# Nanobody variants against a VRR-NUC domain-containing protein

The target is a VRR-NUC domain-containing protein from Bacillota.

Target sequence: MLESSLEKRLVRDVEKAGGLCWKIGQNGKPDRMCLLPDGKAVFVEMKRPGEEPRPLQKKMHRRLRSLGFTVEVIDSQEGIEVFIREIRTASLSGLRD

Starting nanobody, numbered sequentially along the chain: QVQLQESGGGLVQPGGSLRLSCAASGRTFRNYLMSWFRQAPGKEREFVATAIGDGDITFYADSVQGRFTVSRDNAKNTVYLQMNSLKPEDTAVYYCAILRPSYFKPGRVYWGQGTQVTVSS

Structure prediction before any mutation:
Amino acid sequence: MLESSLEKRLVRDVEKAGGLCWKIGQNGKPDRMCLLPDGKAVFVEMKRPGEEPRPLQKKMHRRLRSLGFTVEVIDSQEGIEVFIREIRTASLSGLRD
Amino acid sequence: QVQLQESGGGLVQPGGSLRLSCAASGRTFRNYLMSWFRQAPGKEREFVATAIGDGDITFYADSVQGRFTVSRDNAKNTVYLQMNSLKPEDTAVYYCAILRPSYFKPGRVYWGQGTQVTVSS
């Protein structure tokens, strides 16, 4: 499956789960910034199956993680499904006002 | 109580520039994303730009890349948006928002009231 097709599926599934997912159009930065229903921001890097983030991307991922942000690397439809399940589980277990 | 105050909007001609500011009060947001969104009439609110940490990590929507610059001043608890080479398509109400890091407990997104930007001849 093409990376762009995975990305379209991710956006659809995040929106169905009650979130928003915006494209970041810059080299070396994650492909998407997602806003979850519980107000958290999560970054997603889309890759072709089996492909790892490039060194510049890994450096950015480490910086974002050190500031407290989750960065997910997703290379398959199954990866999207796992991500969506984790979003739904985290939302249910969080405190609400 | 957290309050966000946007300023700097107005009417400009195509090709002009504006600088938006959003000052936060009530607490500091050093580790949060300080972001800009916009909403044109009849359209969904869309992401514009965000600044993280000390402002050294910045992200932009494709539509504004190269024309807009986001920055932040943590000492003033303020995020800025420098908008250059403005186009009629940039006409919208611009909102600032503060989004929390992933490991924090769930909570609300903080939104400003918005400031109108109108680009027309």
């Amino acid at each position: 499956m093409l990376e762009s097709s995975l990305e379209k599926r991710l956006v659809r599934d995040v929106e169905k789960a009650g979130g928003l997912c915006w494209k970041i159009g810059q080299n070396g930065k994650p492909d998407r910034m997602c806003l979850l229903p519980d107000g958290k921001a999560v970054f997603v890097e889309m890759k072709r199956p089996g492909e790892e983030p490039r060194p510049l991307q890994k450096k950015m991922h480490r910086r974002l993680r050190s500031l407290g942000f989750t960065v997910e690397v997703i290379d398959s439809q199954e990866g999207i499904e796992v991500f969506i399940r984790e979003i739904r589980t985290a939302s249910l277990s969080g405190l609400r006002d | 109580q957290v309050q966000l105050q946007e300023s700097g909007g107005g009417l400009v001609q195509p090709g002009g520039s504006l600088r938006l500011s959003c000052a936060a009060s009530g607490r500091t947001f050093r580790n949060y994303l300080m972001s800009w969104f916009r909403q044109a009439p009849g359209k969904e609110r869309e992401f514009v730009a965000t600044a993280i940490g000390d402002g050294d990590i910045t992200f932009y929507a494709d539509s504004v890349q190269g024309r807009f610059t986001v920055s932040r001043d943590n000492a003033k608890n303020t995020v800025y948006l420098q908008m250059n080479s403005l186009k009629p398509e940039d006409t919208a109400v611009y909102y600032c928002a503060i989004l929390r890091p992933s490991y924090f407990k769930p909570g609300r997104v903080y939104w400003g009231q918005g400031t109108q930007v109108t680009v027309s001849s």

All structures and binding effects described here are computed predictions, and none is an experimental finding.

## CDR1, CDR2 and the target's F69

How is predicted binding affected by L33→F together with D56→Y?

Negatively, and by a wide margin. In the starting design, L33 of CDR1 rests against the target's F69, and D56 of CDR2 forms a salt bridge with R63 on a target helix. The variant has no reliable pose. Phenylalanine may crowd the first site, and tyrosine removes the charge at the second, but the two effects cannot be separated. The starting design remains the running best.

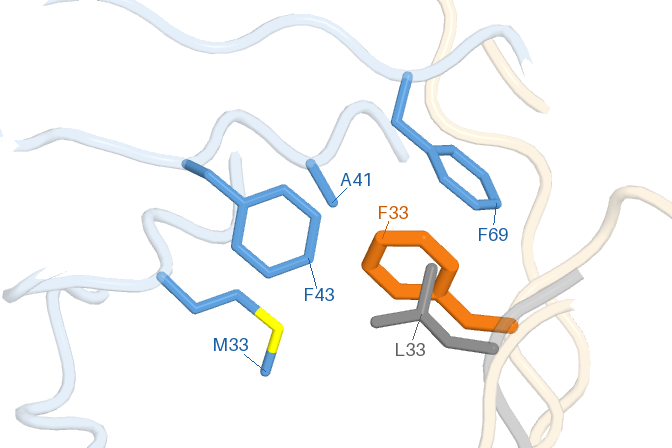
L33→F near target M33, A41, F43 and F69, with the old side chain in gray, the new one in orange and target residues in blue. Throughout, dashed lines are the polar contacts of just the one model drawn; a bond that most other predictions lack is treated as absent in the text.

Does pairing L33→D with I52→F raise, lower or preserve predicted binding?

It lowers it sharply. Binder L33 and I52, the latter in CDR2, both touch target F69, and I52 also reaches F43. No dependable placement emerges after the change. Aspartate is costly to bury against an aromatic ring, and phenylalanine needs more room than isoleucine, so either could be responsible.

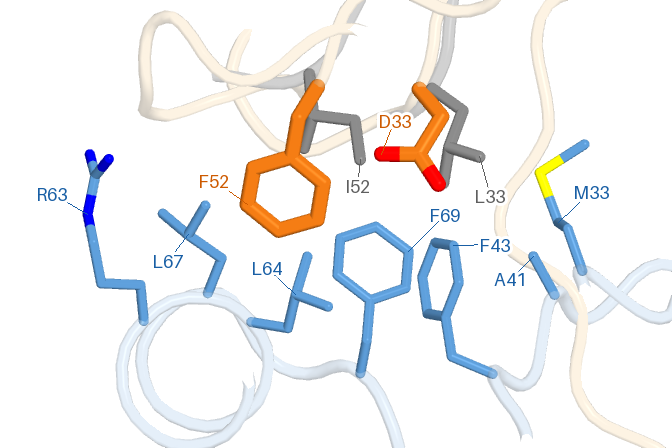
I52→F and L33→D, overlaid on the earlier design's pose, near target M33, F43, L64 and F69.

## CDR3 along the target's strands

How does S102→F compare with the running best?

It probably underperforms it. S102 in CDR3 hydrogen-bonds to the backbone of target A41, G68 and T70 while nestling against F69 and T70. With phenylalanine, the binder's position becomes uncertain. A large ring lacking a hydroxyl seems ill suited to this close, polar fit.

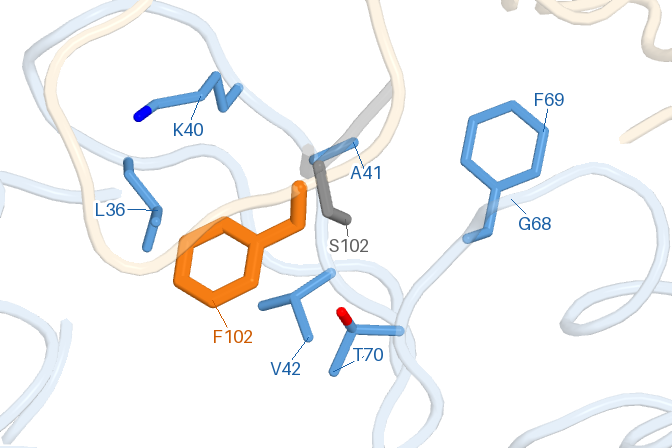
S102→F among target K40, A41, V42, G68, F69 and T70.

What do Y103→K and V109→I, both in CDR3, do to predicted binding?

They improve it greatly, and this variant becomes the running best. Binder K103 keeps the tyrosine's backbone hydrogen bond and packing with target G68. I109, like the valine before it, lies against target L35 and G39. Isoleucine may fill that spot a little better, but the unchanged contacts do not explain the gain, and neither substitution can take the credit alone.

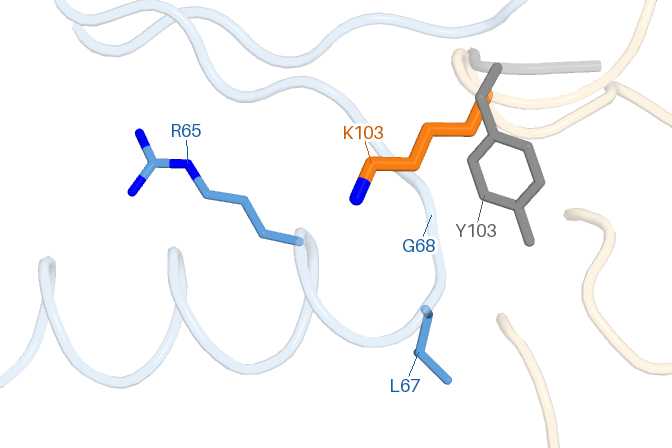
Y103→K beside target R65, L67 and G68.

Is binding expected to rise, fall or hold with L99→E?

It is expected to fall steeply. L99 in CDR3 covers the target's L35 and A41, two nonpolar strand residues. Glutamate still reaches L35 but loses A41. It also brings a carboxylate to a greasy surface, where the cost of shedding water probably goes unpaid.

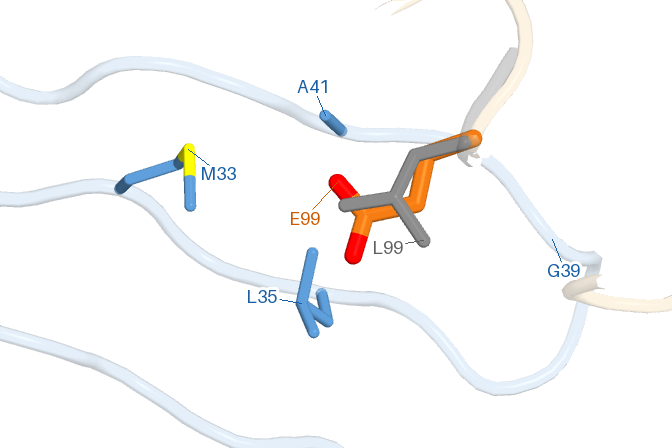
L99→E near target M33, L35, G39 and A41.

How does R100→V measure up to the running best?

It probably falls short. Binder R100 makes backbone-to-backbone hydrogen bonds with target G39 and A41 and lies against G39 and K40. Valine only grazes target F69. Binder S102 also loses its packing on T70, and binder G107 its bond to D38. Valine has the same backbone groups as arginine, so the losses suggest that the side chain helps hold CDR3 in place.

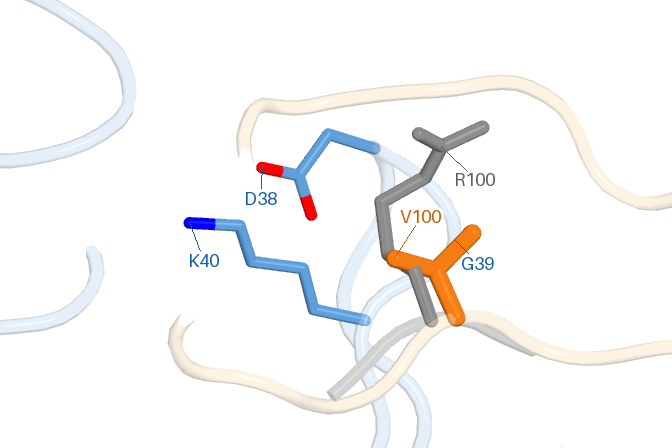
R100→V beside target D38, G39 and K40.

## CDR2 and the target's helix

How does predicted binding respond to I57→Y combined with P101→E?

Very poorly. I57 in CDR2 sits against R63 and L64 of the target's helix, while P101 in CDR3 sits against target G68 and F69. The variant finds no convincing pose. Tyrosine may be too bulky beside the helix, or glutamate may spoil a nonpolar contact and loosen a loop that proline stiffened.

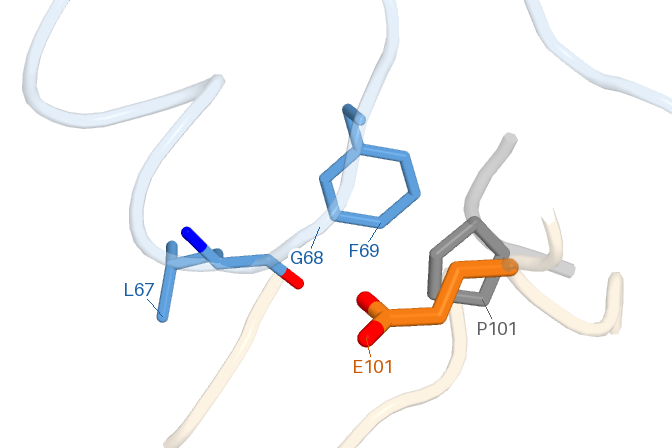
P101→E near target L67, G68 and F69.

Does F59→W strengthen, weaken or preserve modelled binding?

It weakens it considerably. F59 in CDR2 is surrounded by target I24, K29, P30, F43, M60 and L64. Tryptophan retains I24, K29 and F43 but loses the others, and binder I57 comes away from L64. The site appears to fit phenylalanine closely, so a larger ring ends up touching less of it.

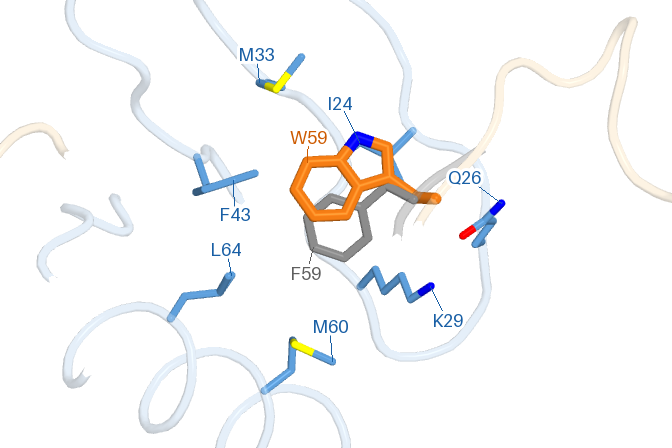
F59→W among target I24, K29, F43, M60 and L64.

How does D56→Y with I57→Q fare against the running best?

It probably does worse. Binder Y56 gives up the salt bridge to target R63 and finds no lasting partner. Q57 lies against target M60 and R63 but leaves L64, and binder F59 loses P30. New contacts from binder I52 to L67 and from binder Y60 to the G25 backbone apparently do not compensate. A pose survives here, which hints that D56→Y was not the only trouble when paired with L33→F, though the backgrounds differ.

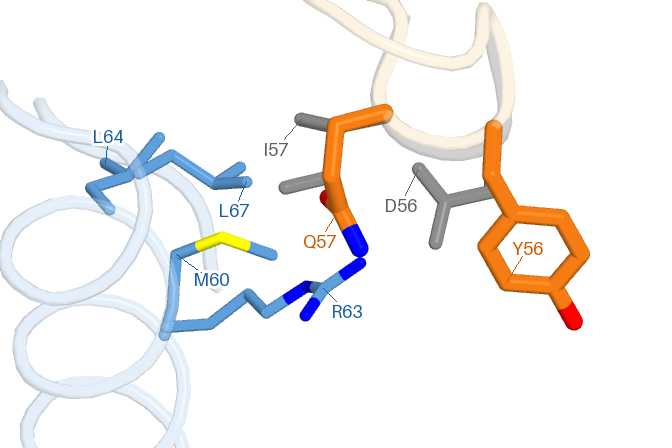
I57→Q and D56→Y beside target M60, R63, L64 and L67.

## The nonpolar face and its edges

How is predicted binding affected by I109→L?

It isn't, really, and the running best keeps I109. Both side chains lie against target L35 and G39, suggesting that this CDR3 position accepts either shape. Elsewhere, binder N31 gains contact with L67 and binder R100 bonds to the D38 backbone, while packing on target Q26 and K40 is reduced.

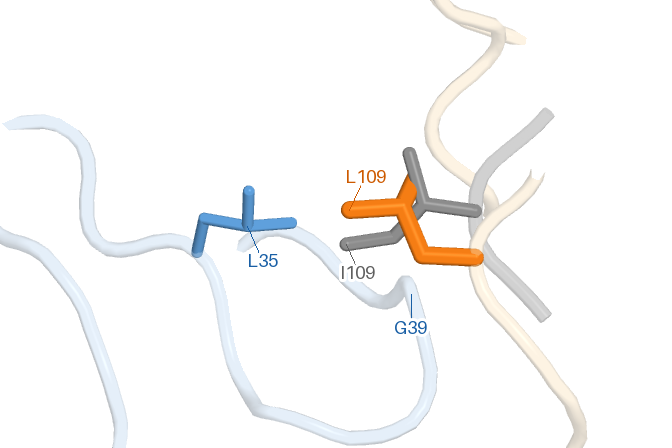
I109→L next to target L35 and G39.

Do L33→H and F59→P together raise, lower or preserve predicted binding?

They lower it drastically. In the running best, binder L33 touches target A41 and F69, and F59 fills its broad site between the target's loop and helix. The variant cannot be placed with confidence. Histidine brings a polar ring to a nonpolar spot, while proline removes the aromatic anchor and constrains the backbone. Either could be enough.

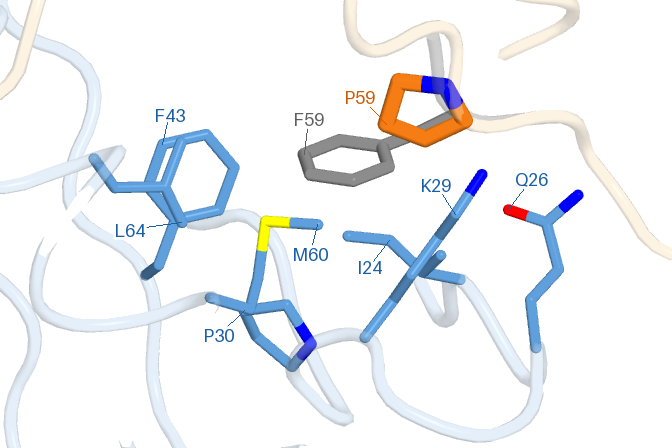
F59→P, overlaid on the earlier design's pose, near target I24, K29, P30, F43, M60 and L64.

Where does L33→Y with R100→I stand relative to the running best?

Probably far below it. No trustworthy pose remains to show what becomes of binder L33's contacts with A41 and F69, or of R100's bonds to the target strand. Tyrosine may crowd position 33, and isoleucine branches near the backbone like the valine that fared poorly at 100. Their separate contributions are unknown.

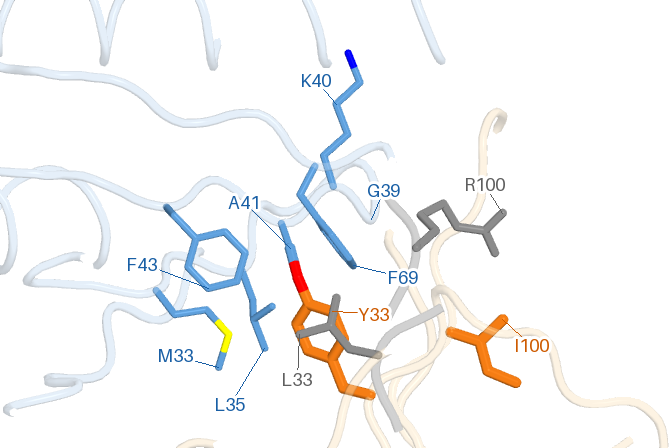
L33→Y and R100→I near target L35, G39, K40, A41 and F69.

What happens to predicted binding with S102→G and K103→G?

It drops a long way. Binder S102 has hydrogen bonds to target K40, A41, G68 and T70, of which glycine keeps only the one to G68. G103 loses lysine's backbone bond to G68 and merely brushes the surface. Binder F104 picks up target L36, F83 and E86, while binder R100 loses G39. Removing the hydroxyl and adding two flexible residues probably lets the loop settle into a poorer arrangement.

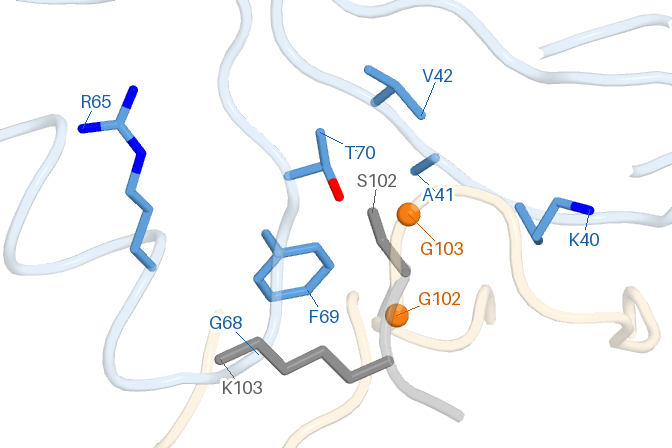
S102→G and K103→G near target K40, A41, G68, F69 and T70.

Does L33→A increase, reduce or preserve modelled binding?

It roughly preserves it, and L33 stays in the running best. Alanine keeps the contact with target F69 but no longer reaches A41. Binder F47 gains target I24 and binder L99 gains M33, although Y60 stops packing on Q26. Leucine's full length seems dispensable, perhaps because neighbouring residues make up the difference.

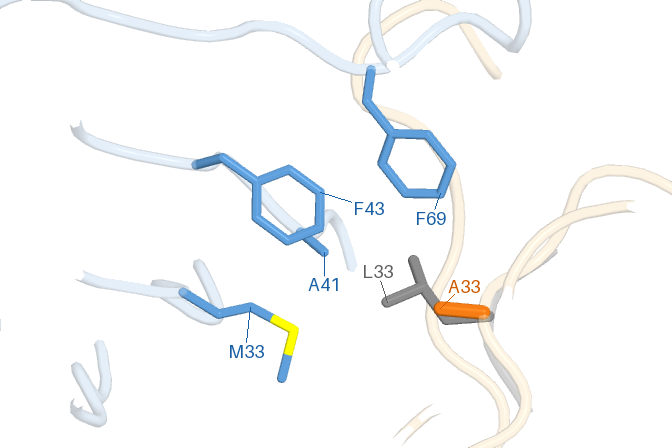
L33→A facing target M33, A41, F43 and F69.

How does F104→L compare with the running best?

It probably matches it, and is not carried forward. This CDR3 residue hydrogen-bonds to target K40 through its backbone, which leucine does just as phenylalanine did. The ring makes no steady contact with the target, so there is presumably little to lose.

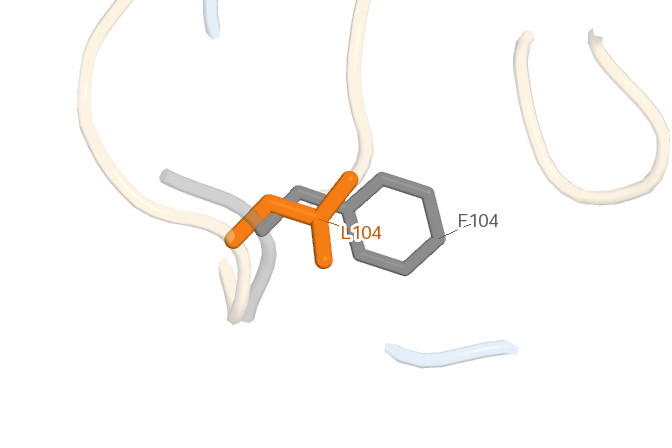
F104→L, with no target residue close enough to be drawn.

How is predicted binding affected by L33→K?

Very negatively. Binder L33 has target A41 and F69 as neighbours, and lysine in its place leaves no credible pose. Here the substitution stands alone. Since alanine is tolerated, the likely problem is fitting a long, charged side chain into a confined nonpolar space.

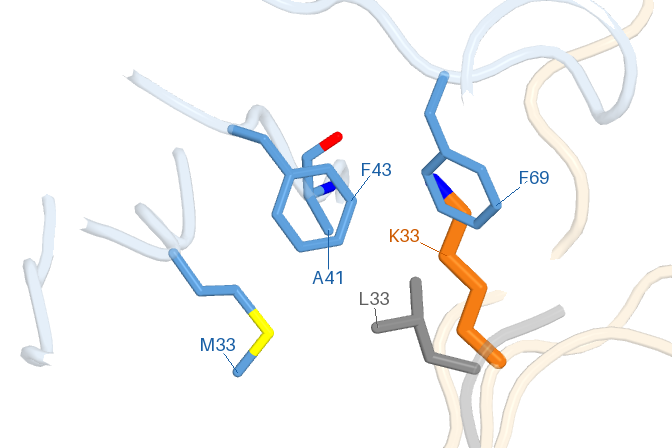
L33→K, overlaid on the earlier design's pose, near target M33, A41, F43 and F69.

## The CDR2 and CDR3 loops

Do P101→K and G107→K raise, lower or preserve predicted binding?

They lower it substantially. Binder K101 keeps proline's contacts with target G68 and F69 and adds a hydrogen bond to the L67 backbone. K107 keeps glycine's backbone bond to target D38 but loses the one to G39. Binder S102 and K103 both lose their backbone bonds to G68. Proline and glycine have unusual backbone preferences, so replacing one or both may distort CDR3.

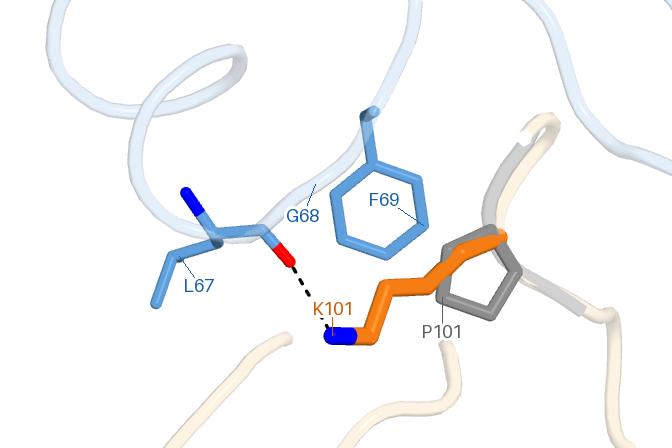
P101→K beside target L67, G68 and F69.

How does D54→N fare against the running best?

It probably outperforms it, and becomes the new running best. Neither aspartate nor asparagine at this CDR2 position touches the target consistently. The one new contact is elsewhere, between binder framework residue W111 and target L35. Removing a negative charge might alter the loop's behaviour, but the contacts offer no direct explanation.

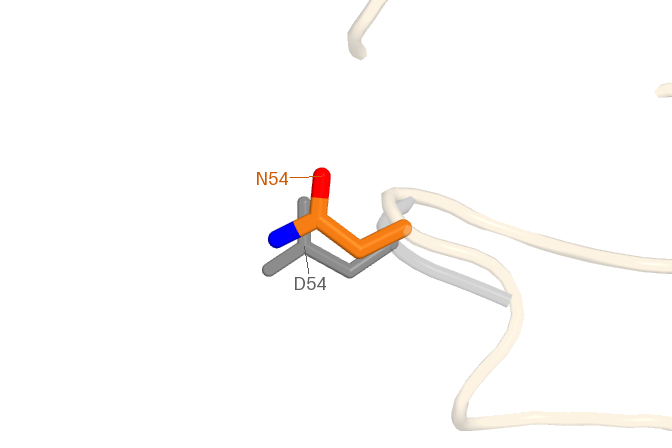
D54→N, with no target residue near enough to be drawn.

How does predicted binding respond to K105→L together with R108→H?

It suffers badly. In CDR3, K105 only skims target K40 and R108 only skims G39. L105 makes a backbone hydrogen bond to K40, and H108 brushes D38. Binder I109 gains target L35, but binder F37 loses it, and binder L33 loses M33 and F43. The pair removes positive charge near the target's acidic D38 and may shift the binder, though these slight local contacts leave the size of the drop unexplained.

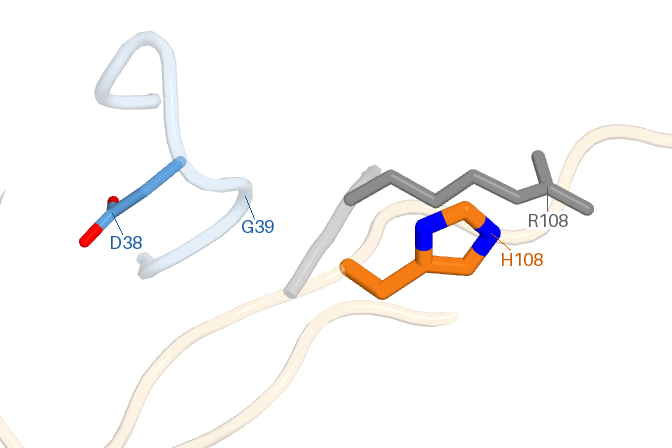
R108→H near target D38 and G39.

## The resulting design

The best design overall carries Y103→K, V109→I and D54→N. It is predicted to bind far better than the starting nanobody, with moderate confidence in its modelled interface.

Final sequence: QVQLQESGGGLVQPGGSLRLSCAASGRTFRNYLMSWFRQAPGKEREFVATAIGNGDITFYADSVQGRFTVSRDNAKNTVYLQMNSLKPEDTAVYYCAILRPSKFKPGRIYWGQGTQVTVSS

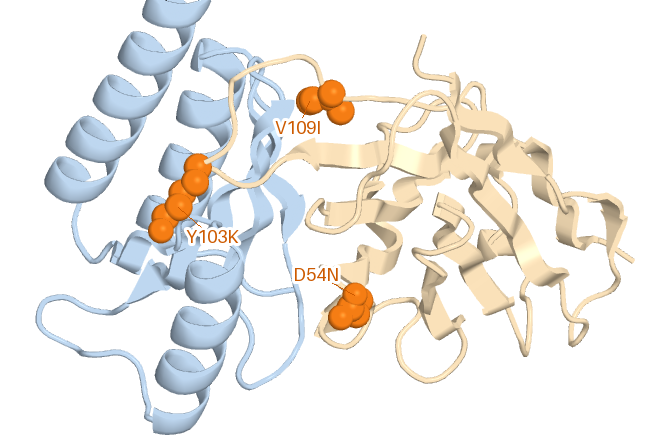
The whole final complex, with the target in pale blue, the binder in pale orange and the side chains that differ from the start as orange spheres.

## What this target wants

The predictions favor a nonpolar cover over target W22, M33, L35, A41, F43 and F69, supplied by binder L33, F37, F47, I52 and L99. Position 33 suits leucine or alanine, 99 prefers leucine to glutamate, and 109 takes isoleucine or leucine. Beside the helix, they favor phenylalanine at 59 and, on evidence from paired substitutions, isoleucine at 57 and an aspartate at 56 to meet target R63.

They also favor a CDR3 that keeps its backbone hydrogen bonds to target D38, G39, K40, A41 and G68. That means retaining R100 and the small hydroxyl side chain of S102, and probably P101 and G107, while 104 accepts phenylalanine or leucine. K103 with I109, and N54, are favored for reasons the contacts do not reveal.

The changes to avoid are charges on the nonpolar face, larger rings in closely fitted sites, and substitutions that loosen or reshape CDR3. Replacing K105 and R108 together is also disfavored, even though both have little contact with the target.